A surface that mixes tryptophans with acidic and basic side chains poses a double problem: a binder must cover the rings without leaving nearby charges stripped of water and unpaired. The site considered here was such a surface, largely helical, on a GIY-YIG domain-containing protein, and the binder was a nanobody. All structures were modelled, and every effect on binding was judged from a structure prediction model's assessment of the interface rather than from experiment.

Target sequence (possibly a single domain of the protein): METYSVYIITNKPKGVLYIGVTKDLKRRIRQHKNKVHPTTFSARYNLNILVYFENHEEKESALLREKRIKKWNRDWKVELIEKTNPNWEDLISEIK

Starting nanobody: EVQLVESGGGLVQAGGSLRLSCVASGITISMDPMAWYRQPPGNERDWVATILFSRTKYADSVKGRFTVSRDNAKNTLYLQMNSLEPEDTATYYCWDKDEEIWGQGTLVTVSS

Folding the sequences together gives this model.
Amino acid sequence: METYSVYIITNKPKGVLYIGVTKDLKRRIRQHKNKVHPTTFSARYNLNILVYFENHEEKESALLREKRIKKWNRDWKVELIEKTNPNWEDLISEIK
Amino acid sequence: EVQLVESGGGLVQAGGSLRLSCVASGITISMDPMAWYRQPPGNERDWVATILFSRTKYADSVKGRFTVSRDNAKNTLYLQMNSLEPEDTATYYCWDKDEEIWGQGTLVTVSS
């Protein structure tokens, strides 16, 4: 069984948001924290705090979810985060 | 296929109340931003209210009188309309942001 994660990272509480999808969330977040790709949007804005994630069994479901969330108003993205993470804590230690 | 079906419209006296329902089929709406809009006769469609999870927002003209809510078990969006005024006369539509679909609408007529 493969797991695909839709995730949101930020630079600070209520900061700049980036939404992504990955098969290996822990490795991807470590890449963001280490700025492996230094010219990317996330590296340029220091986006490395994992504030939301959700898992999907199918790649297509994860990709669709990511696409939809990217089209949401900022307030809706913030509501999604705060529903489960009201203090904007880094969730990296909760990745299995 | 994916559908939104509004119901609960009708004729009501000014000062009265009405509860609209929007039942979704073919999708689950619990994770989607949802809204109510209304189109007064001969006018453009106006935003009324938006809901995502527990967060709601309202147009100034309806604040304090209308309440949007969602029943996830019934896959249904509601609009409770109190203290109705003749200016609330319109066809009311529900809308799902993620599916980008509208319902067929339900007519509310408020008589003085």
């Amino acid at each position: 069984m493969e797991t695909y994660s839709v995730y949101i990272i930020t630079n600070k509480p209520k900061g700049v948001l980036y939404i992504g999808v990955t098969k290996d969330l822990k490795r991807r977040i470590r890449q963001h924290k280490n700025k492996v790709h230094p010219t990317t949007f996330s590296a340029r804005y220091n986006l490395n705090i994992l504030v939301y994630f959700e898992n999907h069994e199918e790649k297509e479901s994860a990709l669709l979810r990511e696409k939809r969330i990217k089209k949401w108003n900022r307030d809706w993205k913030v509501e999604l985060i705060e529903k489960t993470n009201p203090n904007w804590e880094d969730l990296i230690s909760e990745i299995k | 296929e994916v559908q939104l079906v509004e119901s609960g419209g009708g004729l009501v006296q000014a000062g009265g109340s009405l509860r609209l329902s929007c039942v979704a089929s073919g999708i689950t709406i619990s994770m989607d931003p949802m809204a109510w809009y209304r189109q007064p006769p001969g006018n453009e469609r106006d935003w009324v209210a938006t809901i995502l999870f527990s967060r709601t927002k309202y147009a100034d003209s309806v604040k304090g009188r209308f309440t949007v809510s969602r029943d996830n078990a019934k896959n249904t969006l509601y609009l409770q309309m109190n203290s109705l005024e003749p200016e609330d006369t319109a066809t009311y539509y529900c809308w799902d942001k993620d599916e980008e679909i509208w319902g067929q609408g339900t007519l509310v007529t408020v008589s003085s």

Nanobody residues were numbered sequentially, not by an antibody scheme. Initially, binder P33, T50, L52 and K97 lay against target W76, with P33 and L52 also meeting W72. Binder R55, K57 and E99 formed salt bridges. Every design carried substitutions in the best binder so far, termed the parent.

## Design 1

Changing E to Q at position 99, in CDR3, made predicted binding much weaker. Binder E99 had formed a salt bridge with target R68, whereas the variant could not be placed reliably on the target. Glutamine keeps the shape of glutamate but lacks its charge, which may have mattered in this starting background.

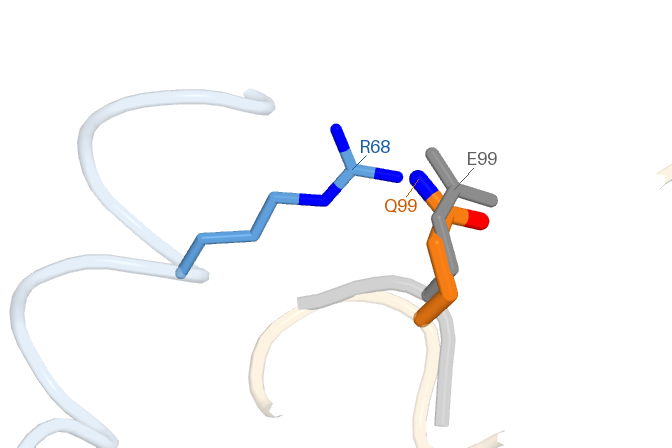
E to Q at position 99 beside target R68, with the old side chain gray, the new one orange and target residues blue, as in all close-ups. These views use one predicted model apiece and draw its polar contacts as dashes; the text counts only contacts that most of the models share.

## Design 2

With F to L at position 53, in CDR2, predicted binding was far weaker. The phenylalanine had rested against target E79, L80 and K83, and no dependable pose emerged with leucine. The starting interface may have been unable to spare the ring's larger surface.

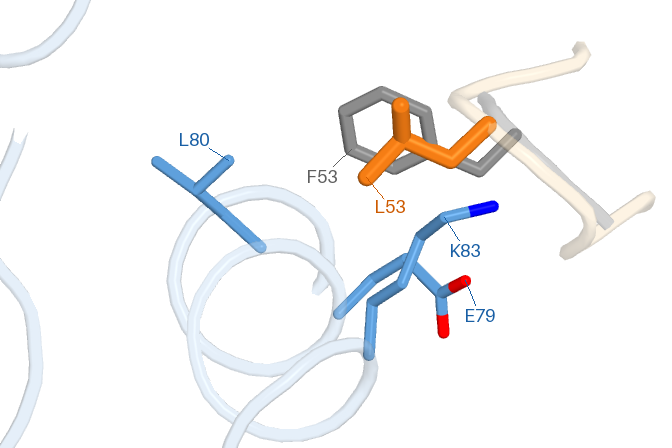
F to L at position 53, with target E79, L80 and K83.

## Design 3

Substituting R to L at position 55, in CDR2, gave much stronger predicted binding. The arginine had contacted target E79 and formed salt bridges with E79 and E82. Leucine gave up both bridges and packed against D75 and E79. Binder S54 also gained hydrogen bonds to E79, including a backbone bond, while L52 lost contact with that residue.

Exposed salt bridges often contribute little because water competes for both charges. A compact side chain against the carbon portions of the acids may have seated the loop better. This design became the parent.

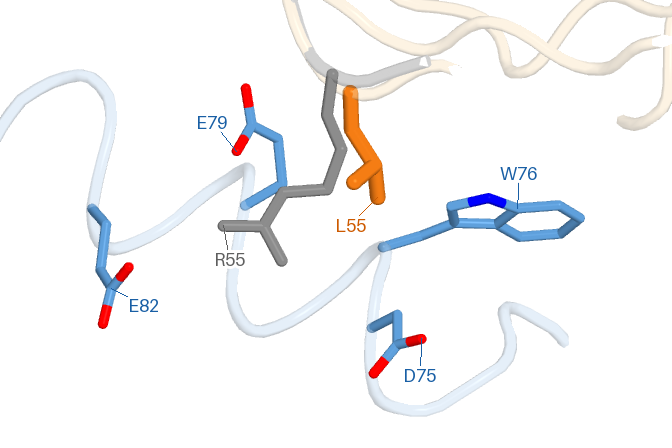
R to L at position 55, with target D75, W76, E79 and E82.

## Design 4

Together, L to M at position 52 and F to P at position 53 weakened predicted binding greatly. Binder L52 had covered target W72 and W76, and F53 the adjacent patch around L80, but the variant's placement was uncertain. Methionine is more flexible than leucine, and proline constrains the backbone, so either could have disturbed CDR2.

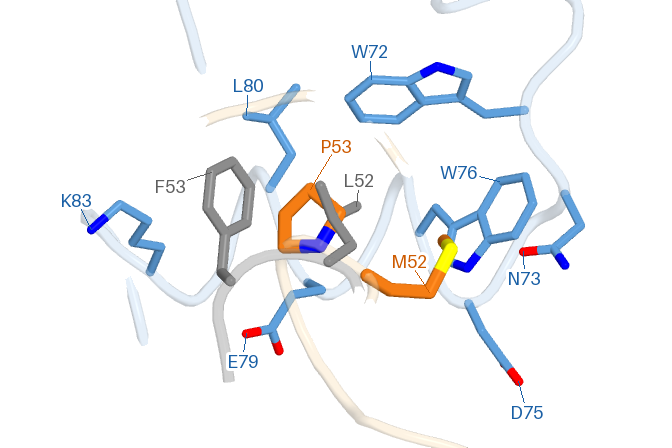
L to M at position 52 and F to P at position 53, overlaid on the parent's pose near target W72, W76, E79, L80 and K83.

## Design 5

Predicted binding was much weaker after F to M at position 53 and D to Y at position 98. In the parent, binder D98 in CDR3 lay against target R68, bonded to it through the backbone, and hydrogen-bonded to W72. The variant yielded no reliable complex. A bulky tyrosine may have suited this polar spot poorly, although its effect could not be separated from that of methionine.

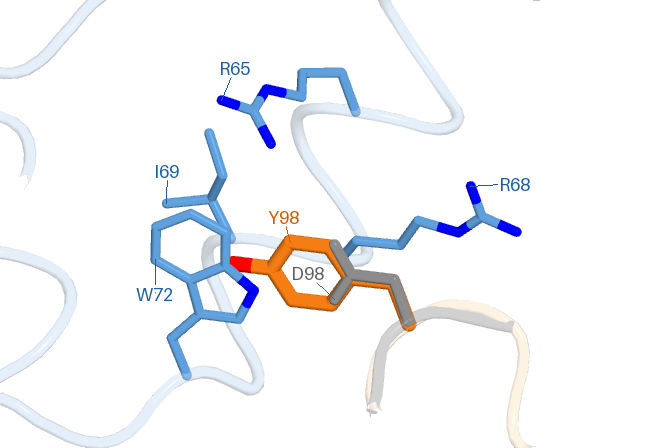
D to Y at position 98, overlaid on the parent's pose near target R65, R68, I69 and W72.

## Design 6

The substitution L to H at position 55 led to far weaker predicted binding. Histidine still touched target E79 but lost the leucine's contact with D75. Its flat, polar ring apparently fitted this part of the helix less well.

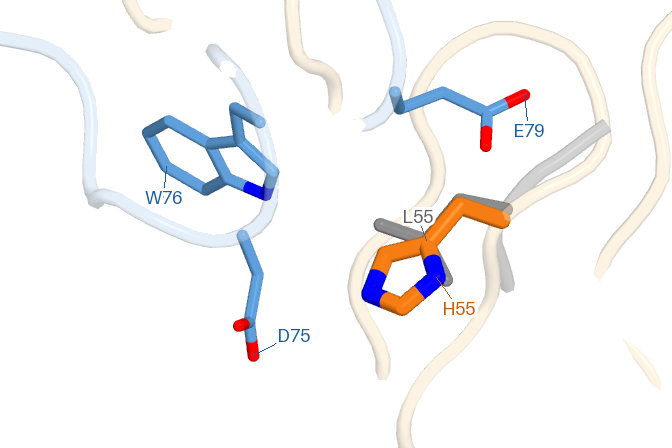
L to H at position 55, with target D75, W76 and E79.

## Design 7

Combining S to G at position 54 with E to P at position 99 left predicted binding much weaker. Binder S54 had hydrogen-bonded to target E79, and E99 had paired with R68; the new binder had no convincing pose. Glycine could have loosened CDR2, while proline removed a charge and restricted CDR3. Their contributions were not resolved.

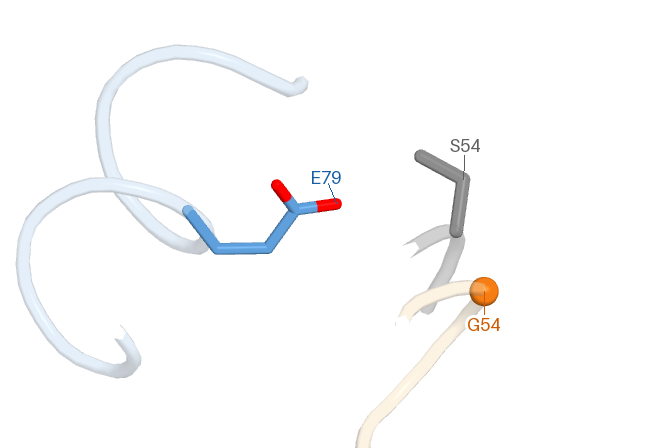
S to G at position 54, with target E79.

## Design 8

On its own, D to G at position 98 sharply weakened predicted binding, and the model could not position the binder with confidence. Glycine could in principle retain the backbone bond to target R68. The result therefore suggested that the aspartate side chain mattered, through its contacts with R68 and W72 or by steadying the loop.

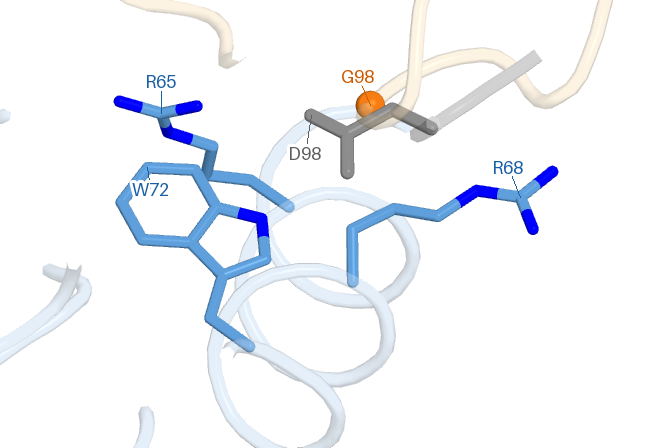
D to G at position 98, with target R65, R68 and W72.

## Design 9

Predicted binding became far weaker with L to I at position 55. Both isomers packed against target D75 and E79, so the contacts did not explain the difference. Isoleucine branches closer to the backbone, and shape may have counted here as well as hydrophobicity.

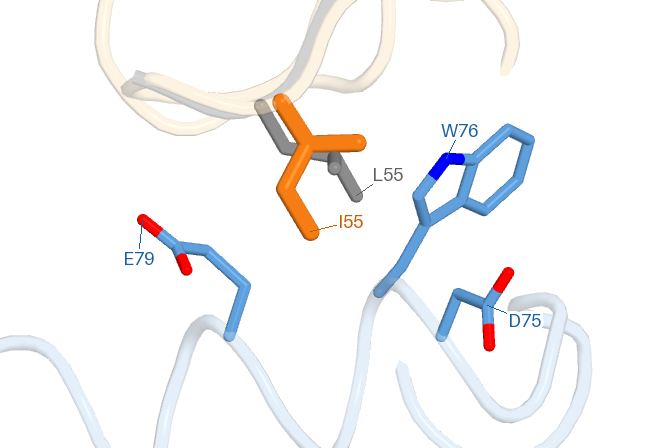
L to I at position 55, with target D75, W76 and E79.

## Design 10

The pair F to I at position 53 and D to A at position 98 produced much weaker predicted binding. No trustworthy pose remained to compare with the parent's contacts around target L80, R68 and W72. Alanine cannot form aspartate's side-chain hydrogen bonds, so the result was consistent with design 8, but isoleucine was not tested separately.

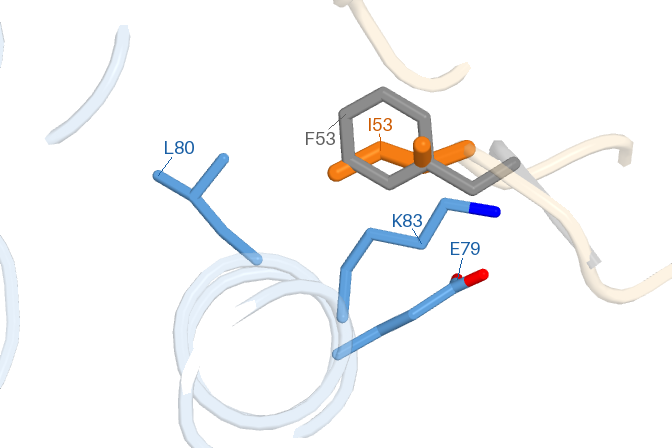
F to I at position 53, with target E79, L80 and K83.

## Design 11

With D to Q at position 98, predicted binding was again far weaker, and the binder's location was unresolved. Glutamine can hydrogen-bond but is longer and neutral. A short, acidic side chain thus seemed the best match for the space beside target R68 and W72.

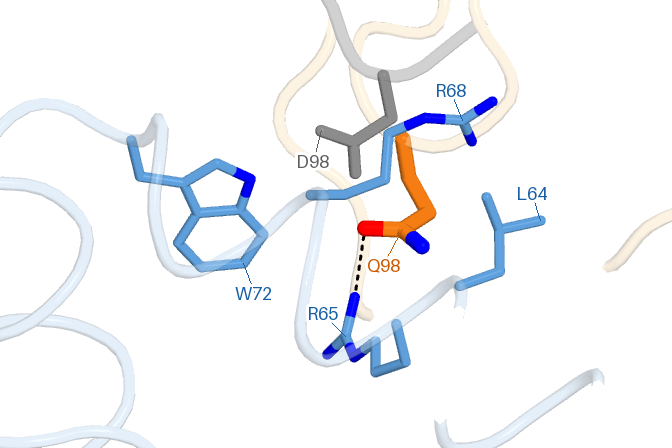
D to Q at position 98, with target L64, R65, R68 and W72.

## Design 12

Repeating F to L at position 53, now in the parent carrying L55, left predicted binding essentially unchanged. Leucine met target E79, L80 and K83 just as phenylalanine had, and binder S54 exchanged a hydrogen bond to E79 for one to K83. The contrast with design 2 suggested that L55 had made the interface tolerant of a smaller hydrophobic residue here. The parent kept F53.

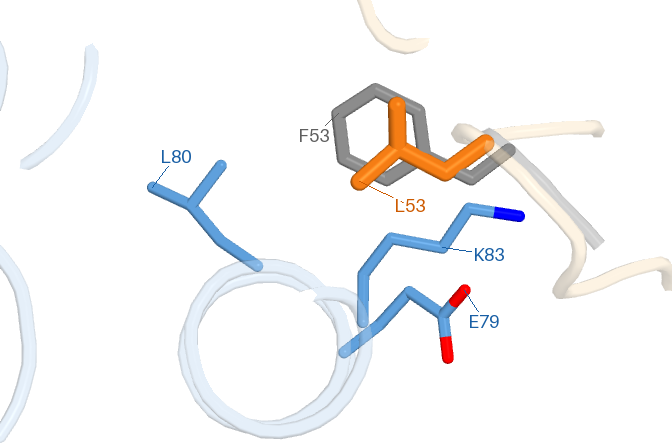
F to L at position 53, with target E79, L80 and K83.

## Design 13

Introducing P to D at position 33, in CDR1, and L to S at position 52 made predicted binding much weaker. Both original residues had lain against target W72 and W76, and the variant was not docked reliably. Replacing nonpolar cover with small polar groups probably left the rings poorly matched, though neither substitution could be singled out.

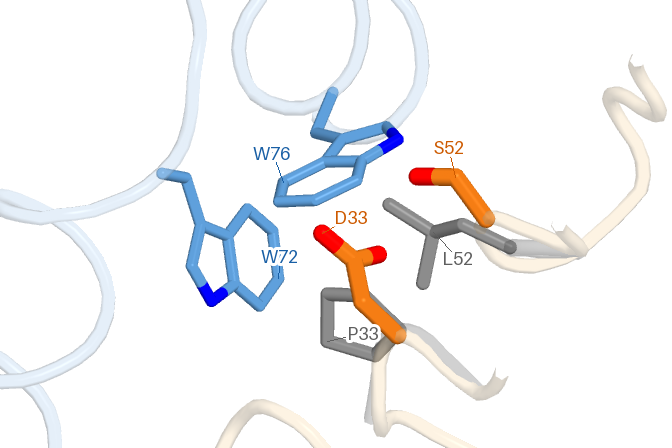
P to D at position 33 and L to S at position 52, overlaid on the parent's pose near target W72 and W76.

## Design 14

S to R at position 54, together with K to H at position 97 in CDR3, gave stronger predicted binding. Binder R54 retained the backbone hydrogen bond to target E79 but lost the serine's other bond, and H97 packed on W76 as lysine had. Neither gained a partner, leaving the improvement unexplained by contacts. Histidine may have complemented the tryptophan ring, or arginine the acidic surroundings. Both substitutions were carried into the new parent.

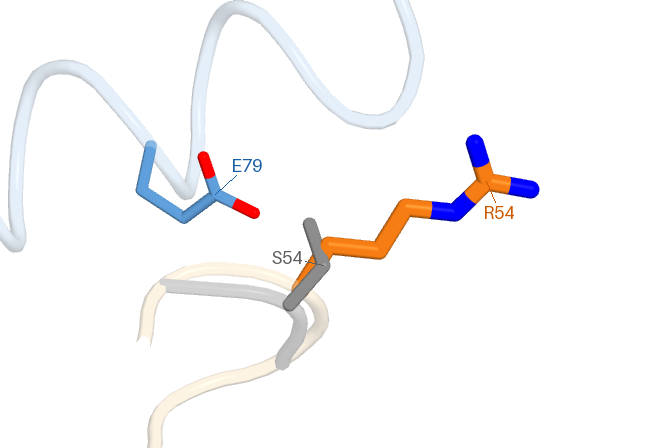
S to R at position 54, with target E79.

## Design 15

There was no appreciable change in predicted binding with E to N at position 99. A hydrogen bond to target R68 replaced the salt bridge, indicating that charge was dispensable in this parent. The difference from design 1 could have reflected the improved background or the shorter amide. E99 was retained.

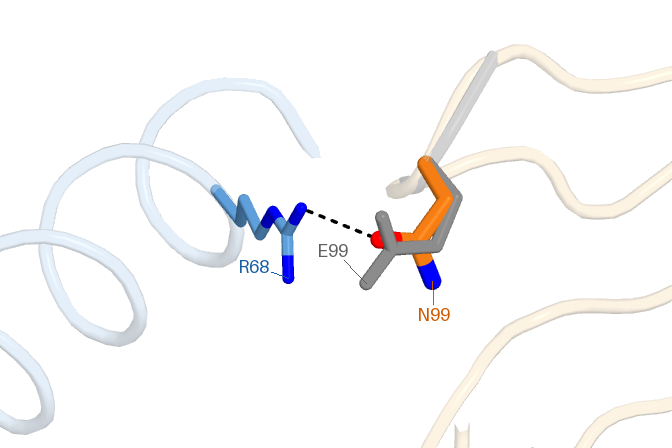
E to N at position 99, with target R68.

## Design 16

Predicted binding stayed about the same after T to S at position 28, in CDR1. Neither residue made a persistent contact with the target, so losing a methyl group presumably mattered little. The parent was not replaced.

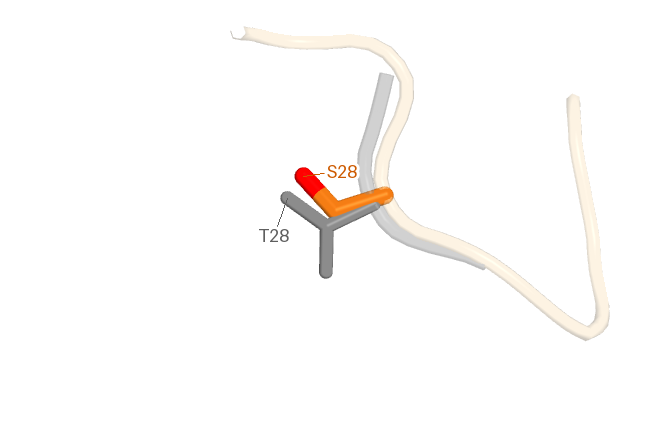
T to S at position 28, with no target residue near enough to be drawn.

## The best design and the target's preferences

Design 14 was the best overall, combining R to L at position 55, S to R at position 54 and K to H at position 97. Its interface was modelled with confidence, and its predicted binding was much stronger than that of the starting nanobody.

Final sequence: EVQLVESGGGLVQAGGSLRLSCVASGITISMDPMAWYRQPPGNERDWVATILFRLTKYADSVKGRFTVSRDNAKNTLYLQMNSLEPEDTATYYCWDHDEEIWGQGTLVTVSS

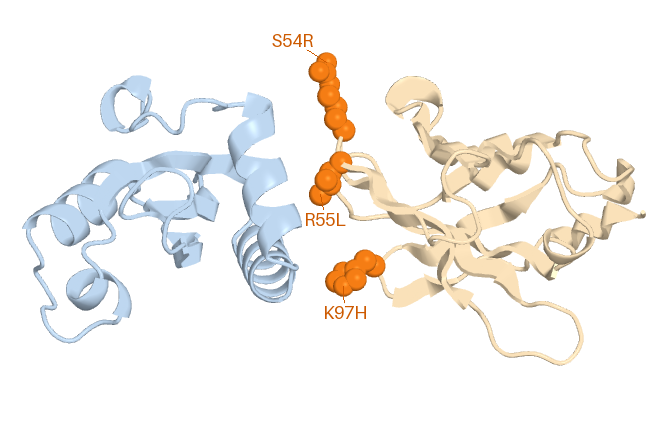
The final complex, with the target pale blue, the binder pale orange and side chains differing from the start as orange spheres.

The predictions favored nonpolar cover for target W72 and W76 from binder P33 and L52, with T50 and H97 also against W76. Along the same helix they favored leucine at position 55, a backbone hydrogen bond from position 54 to target E79, and phenylalanine at position 53, where leucine also served once L55 was present. Beside target R68, they favored aspartate at position 98 and a polar partner at position 99, either glutamate or, in the improved parent, asparagine. Binder M31 against target R65 and the salt bridge from binder K57 to target D75 completed the modelled interface but were never varied.

The predictions argued against replacing D98, against arginine, histidine or isoleucine at position 55, and against making positions 33 and 52 polar together. They also cautioned against assuming that every target charge needed an opposite one, or that a substitution would behave alike in different parents.